# A nanobody against a HEAT repeat protein

The target is a HEAT repeat protein from Catenibacillus scindens, or possibly one domain of it. The site is a largely helical surface mixing hydrophobic and charged side chains.

Target sequence: MSKLDKVQKVVHKGKVHELVKLTQDKEEEIRMAAVSGLGEVGGDDGFNALIALLESEDEEIKIAAVKALAIVNNDHAETHLRYLMEHDSNPKIQEAIRKSLSILSKSSH

Starting nanobody, 116 residues: QVQLQESGGGLVQAGGSLRLSCAASGNVSIIFSMGWYRQAPGKEREFVAGIVGRRTMYADSVKGRFTISRDNAKNTVYLQMNSLKPEDTAVYYCAADTFPSVGTYWGQGTQVTVSS

Predicted starting complex, target first:
């Protein structure tokens, strides 16, 4: 069983704490799957974990968290993304935020 | 690292229907979103429909006529196009975004021609 298969099992079981640990994995693909998985699991715990990742010093983790907030079903995602847009001047973060806000404002359920 | 292959295009009379397919292969586990764009001769490529997680999105010009759906087991997205109009004539491109990339993967396109 691949490490990526293990991540998918953790997502299926909804184990947010294990996903958070996997966001620090040495392999980029595993880190990205873990952040995506937090968005898929959602709930208060998954959402709060994503909000914490918005403070990451790792640009790729931060971008992934911004994207995962477009997946999570939480009414407060837009507010946090708008705050980050006002307080992070990185052009890549700005672009990722604009994409996620567009998805959240224009999507149908 | 992600490859996209469109199919299902063709010639159809106005009012008719077509179903486009886009099969994804390669590193599909990190796909964030998939969708469809189209480009008519002499025009810029434009967004048609997209799917991100469970959310779907449509351009205003196709709302109510087109439906995007996904089969996760096959890593395939579909575009059901009903009530087709001559102005829907274009090359239709499948697109995918991945984590954490800001870039977009594109298919080679499939021609849709709607005759009056």

Numbering is sequential along each chain, without an antibody scheme. All structures and binding outcomes here come from computer prediction rather than measurement. Each step changes one binder residue in the best design so far.

## Step 1: F99I

Problem. Is F99I, in CDR3, expected to increase affinity for the target?

Solution. No; a large decrease is expected. F99 lies against target M32, S36, A64 and K67, whereas the isoleucine variant cannot be placed reliably. Hydrophobicity alone seems insufficient to replace the broad ring. F99 stays.

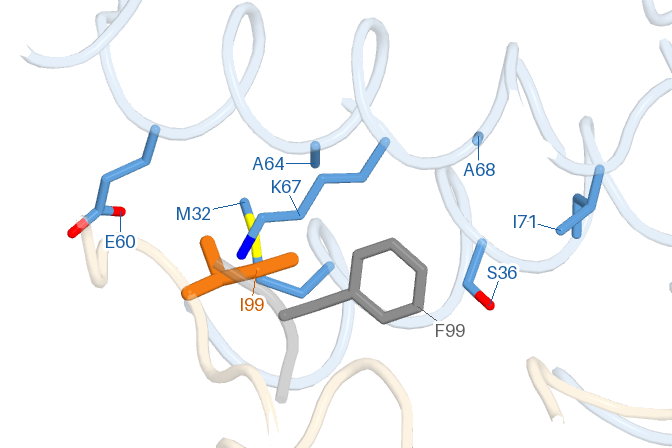
F99I near target M32, S36, A64 and K67, with the old side chain gray, the new one orange and target residues blue. Dashes in these pictures mark polar contacts in a single prediction; only those that persist from model to model count as bonds in the text.

## Step 2: T98Q

Problem. After T98Q, in CDR3, how well does the nanobody bind?

Solution. Much less well, by prediction. T98 hydrogen-bonds to target K67 through its backbone; with glutamine, the binding geometry becomes uncertain. The longer side chain may disturb the loop itself. The change is dropped.

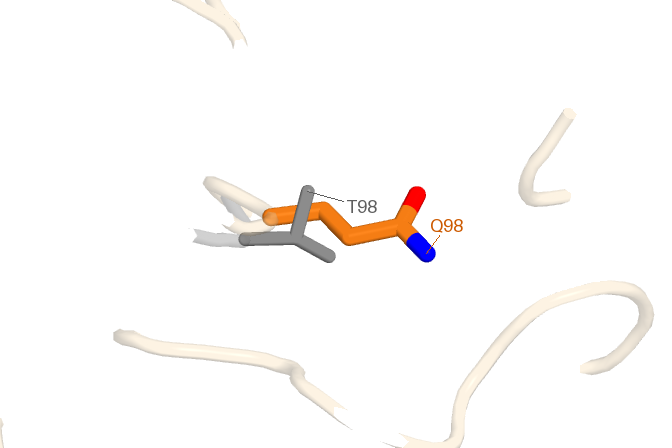
T98Q, with no target residue close enough to draw.

## Step 3: S29N

Problem. Rank S29N, in CDR1, against the best design so far: which binds more strongly?

Solution. The existing design is predicted to be stronger. S29 touches target L4 and hydrogen-bonds to target E29, while the variant has no dependable placement. Asparagine may be too large to reproduce the hydroxyl's bond. Serine stays.

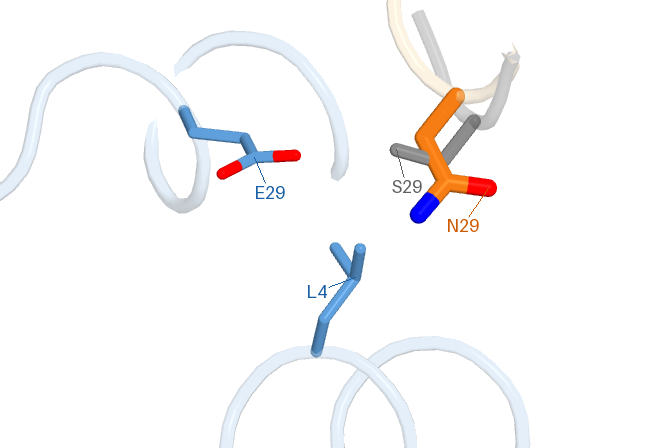
S29N, laid onto the earlier design's pose, beside target L4 and E29.

## Step 4: F99T

Problem. State whether F99T, in CDR3, is favorable or unfavorable for binding.

Solution. Strongly unfavorable in the model, which finds no convincing arrangement. Small, polar threonine probably cannot cover the patch around target M32 and A64 as the ring does. F99 remains.

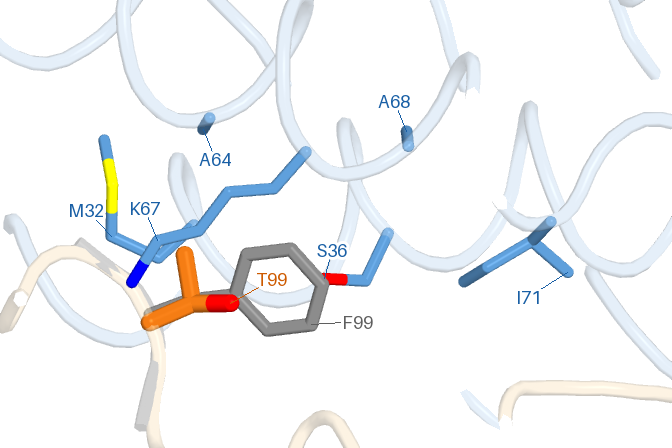
F99T near target M32, S36, A64 and K67.

## Step 5: P100G

Problem. How would P100G, in CDR3, change engagement with the target?

Solution. It greatly strengthens predicted engagement. Proline rests on target M32, E60 and I63, which glycine only grazes. However, binder F99 gains a backbone-to-backbone hydrogen bond with target A64, while binder S29 and V102 settle against target E29 and K92, respectively. Binder F32 loses target I71, and binder R55 its bond to target V72. Glycine's flexibility plausibly lets the loop seat better. P100G is carried forward.

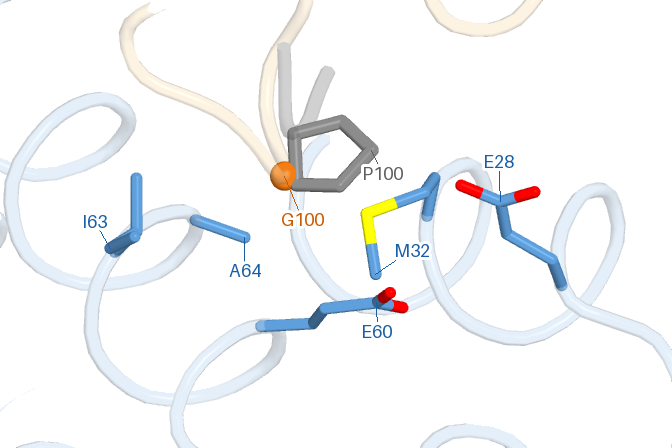
P100G near target M32, E60, I63 and A64.

## Step 6: F32E

Problem. Is F32E, in CDR1, expected to increase affinity?

Solution. No; a decrease is expected. F32 touches target K67 and I103, but glutamate reaches only K67. Opposite charge apparently cannot repay the lost hydrophobic contact. F32 stays.

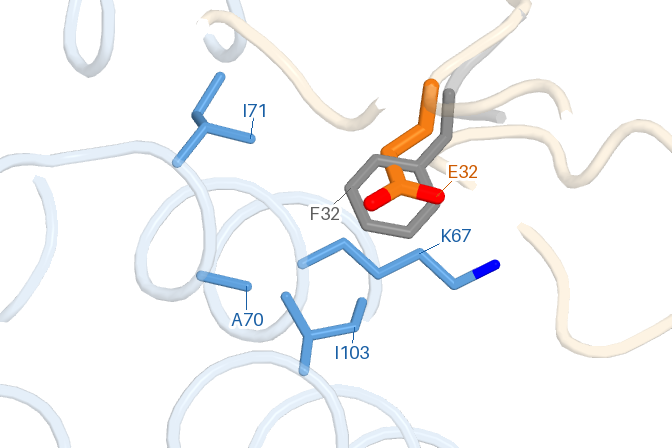
F32E near target K67, A70, I71 and I103.

## Step 7: T98A

Problem. After T98A, in CDR3, how well does the nanobody bind?

Solution. Probably about as well as before. The backbone bond to target K67 survives, and binder T56 adds hydrogen bonds to target S108 without evident benefit. Threonine's hydroxyl seems dispensable. The change is not adopted.

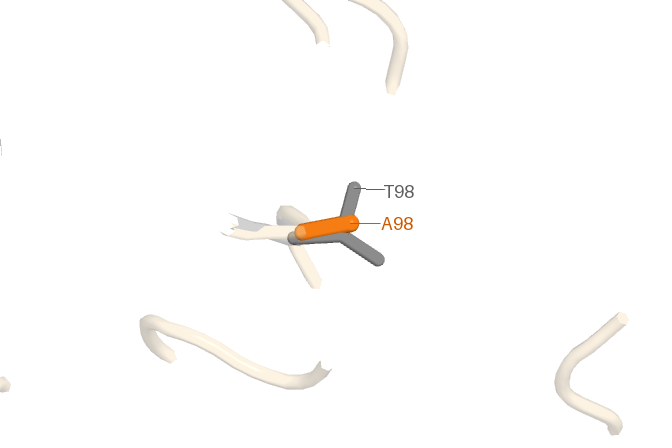
T98A, with no target residue within drawing range.

## Step 8: V102D

Problem. Rank V102D, in CDR3, against the best design so far.

Solution. The existing design is predicted to bind more strongly. Valine contacts target K92, E95 and A96, and its backbone bonds to target K99. Aspartate holds no consistent contact, perhaps because it is less hydrophobic and repelled by E95. Elsewhere, binder S29 loses target E29 while binder N27 gains a hydrogen bond to it. V102 stays.

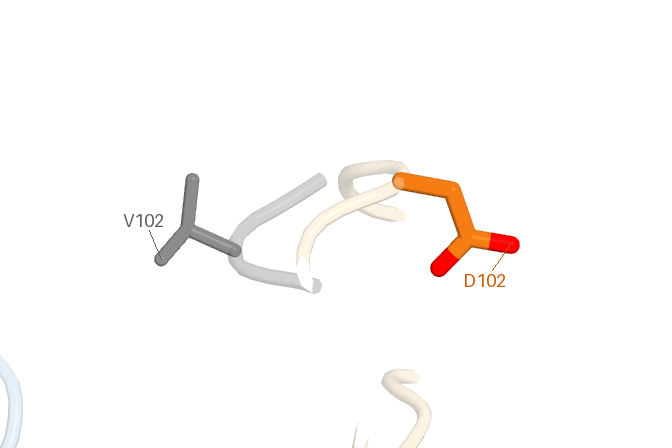
V102D, with the old binder laid onto the new pose and no target residue near enough to draw.

## Step 9: F99Q

Problem. State whether F99Q, in CDR3, is favorable or unfavorable.

Solution. The prediction is unfavorable. F99 now spans target M32, S36, A64, K67 and A68. Glutamine retains only M32 and loses the backbone bond to A64. Like isoleucine and threonine, it seems a poor substitute for a flat aromatic surface. F99 is retained.

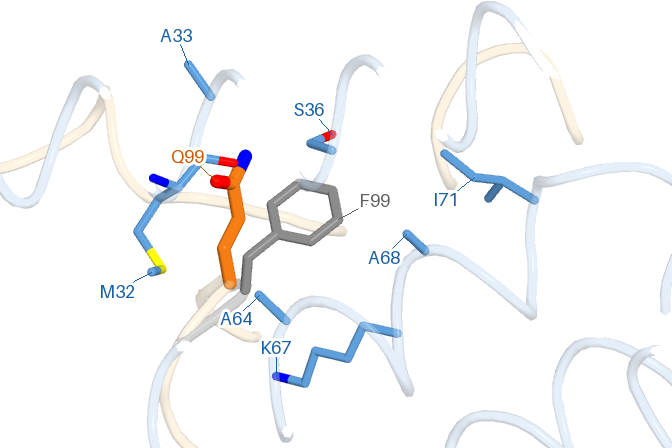
F99Q near target M32, S36, A64, K67 and A68.

## Step 10: T98V

Problem. How would T98V, in CDR3, change engagement?

Solution. It strengthens modelled engagement. The backbone bond to target K67 is unchanged, so contacts do not explain the gain. Valine keeps threonine's branched shape but replaces the hydroxyl with a methyl, which may steady the loop better than alanine or glutamine can. T98V joins P100G.

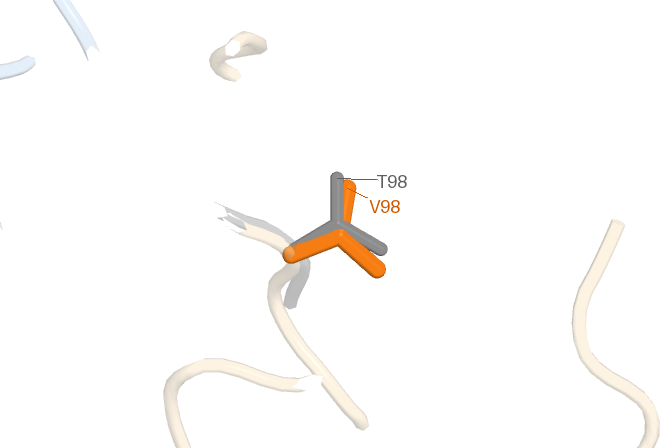
T98V, with no target residue close enough to show.

## Step 11: S101G

Problem. Is S101G, in CDR3, expected to increase affinity?

Solution. No; a decrease is expected. Both residues bond to target K67 through the backbone, leaving no lost contact to blame. A second consecutive glycine may make the loop too loose. S101 stays.

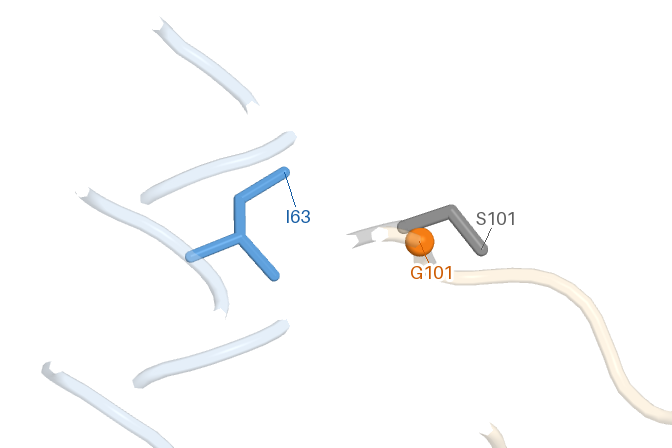
S101G beside target I63.

## Step 12: G100N

Problem. After G100N, in CDR3, how well does the nanobody bind?

Solution. Probably less well than before. Where glycine only brushes the surface, asparagine presses on target M32 and E60 and hydrogen-bonds to target E28, which also gains a bond from binder N27. Backbone freedom here seems worth more than added contacts. Glycine stays.

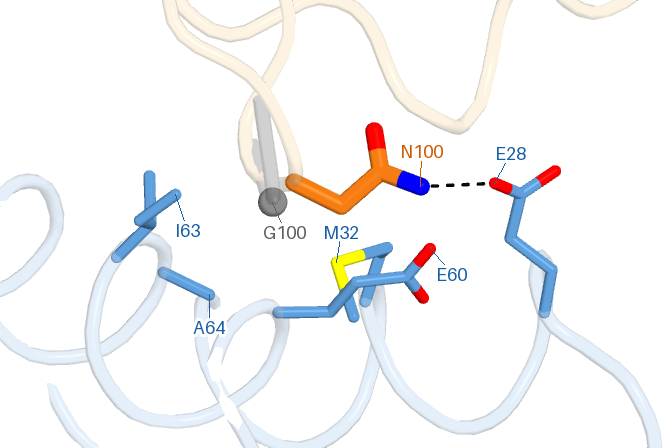
G100N near target E28, M32, E60 and I63.

## Step 13: G100P

Problem. Rank G100P, in CDR3, against the best design so far.

Solution. The existing design is far stronger in the prediction. Restoring proline replaces glycine's light touch on target M32, E60, I63 and A64 with an uncertain binding geometry. This supports the inference that the loop needs flexibility here. G100 remains.

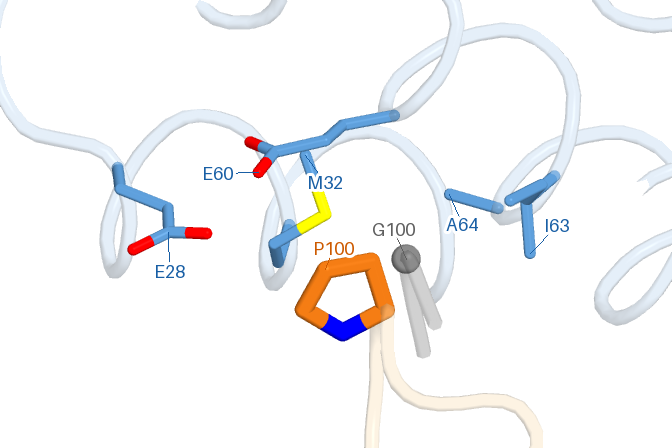
G100P near target M32, E60, I63 and A64.

## Step 14: S101Y

Problem. State whether S101Y, in CDR3, is favorable or unfavorable.

Solution. It is computed to be unfavorable. Tyrosine keeps serine's backbone bond to target K67 and adds packing and a hydrogen bond with target E28, so contacts do not explain the loss. Serine may support the loop's shape better than either glycine or a bulky ring. It stays.

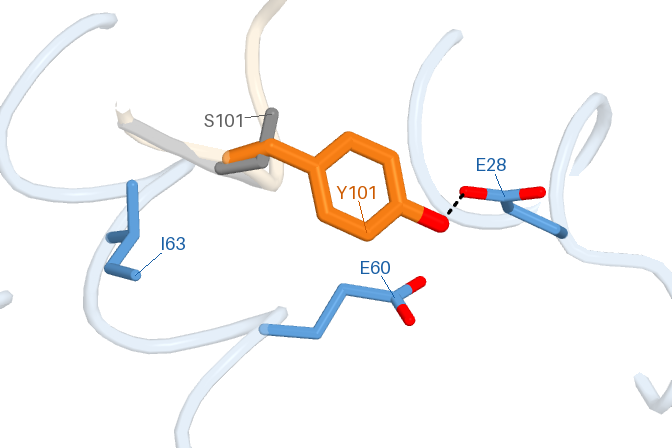
S101Y near target E28, E60 and I63.

## Step 15: M57L

Problem. How would M57L, in CDR2, change engagement?

Solution. Predicted engagement is essentially unchanged. Both hydrophobic side chains lie against target I103 and K106, suggesting that either suits this spot. Binder R55 loses its bond to the backbone of target A70 at no apparent cost. Methionine is kept.

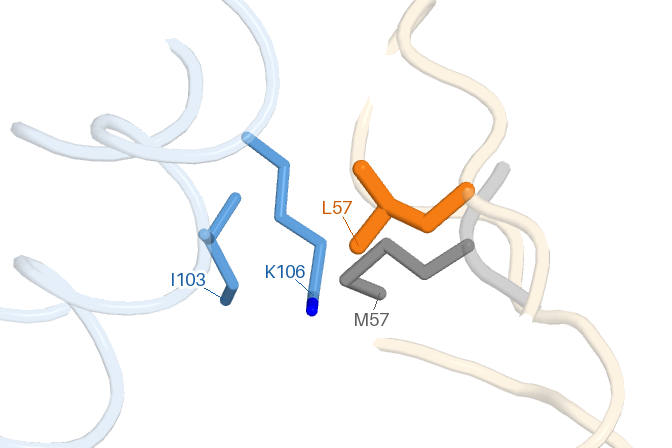
M57L beside target I103 and K106.

## Step 16: N27K

Problem. Is N27K, in CDR1, expected to increase affinity?

Solution. Yes, an increase is expected. Asparagine rests against target E29; lysine preserves that contact and adds a salt bridge with target E28. Its reach and positive charge plausibly suit this acidic pair. N27K is carried forward.

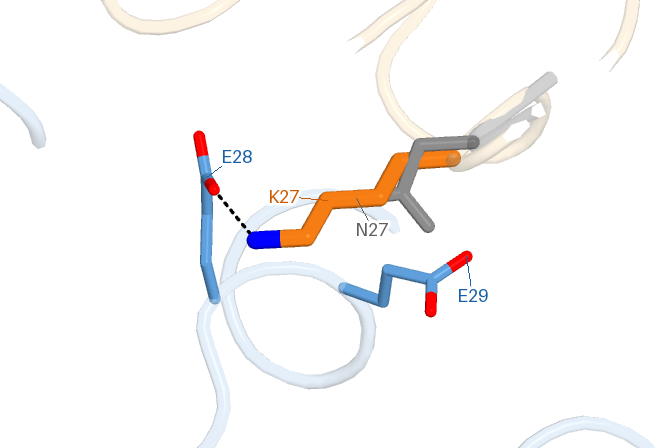
N27K beside target E28 and E29.

## The resulting design

The best design overall is N27K+T98V+P100G. It is predicted to bind far better than the start, with a confidently modelled interface.

Final sequence: QVQLQESGGGLVQAGGSLRLSCAASGKVSIIFSMGWYRQAPGKEREFVAGIVGRRTMYADSVKGRFTISRDNAKNTVYLQMNSLKPEDTAVYYCAADVFGSVGTYWGQGTQVTVSS

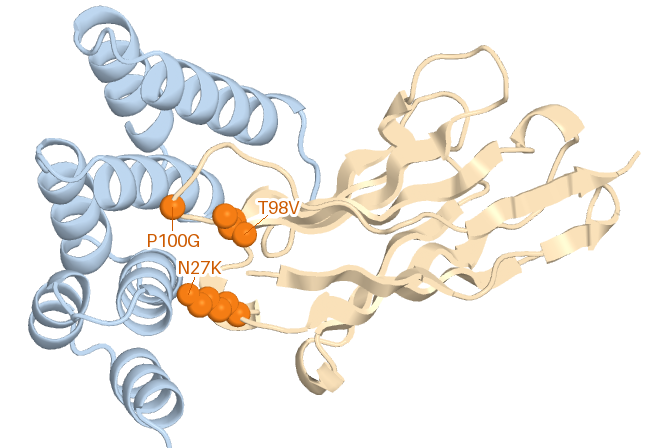
The whole final complex, with the target pale blue, the binder pale orange and the side chains that differ from the start as orange spheres.

## What this target wants

The predictions favor a CDR3 with aromatic F99 covering target M32, S36, A64, K67 and A68, followed by flexible G100. Binder V98 and S101 hold target K67 through their backbones, and valine and serine are the best side chains tried at those respective positions. Nonpolar binder V102 rests on target K92 and E95. Binder D97 forms a salt bridge with target K99, though its importance is untested.

In CDR1, the predictions favor positive K27 beside target E28, small S29 bonding to target E29, and hydrophobic F32 against target K67 and I103. In CDR2, methionine or leucine at 57 covers target I103 about equally well.

They disfavor replacing either of these phenylalanines, and also asparagine at binder position 29, glutamine at 98, proline or asparagine at 100, glycine or tyrosine at 101, and aspartate at 102. In CDR3, loop shape appears to matter more than extra side-chain contacts.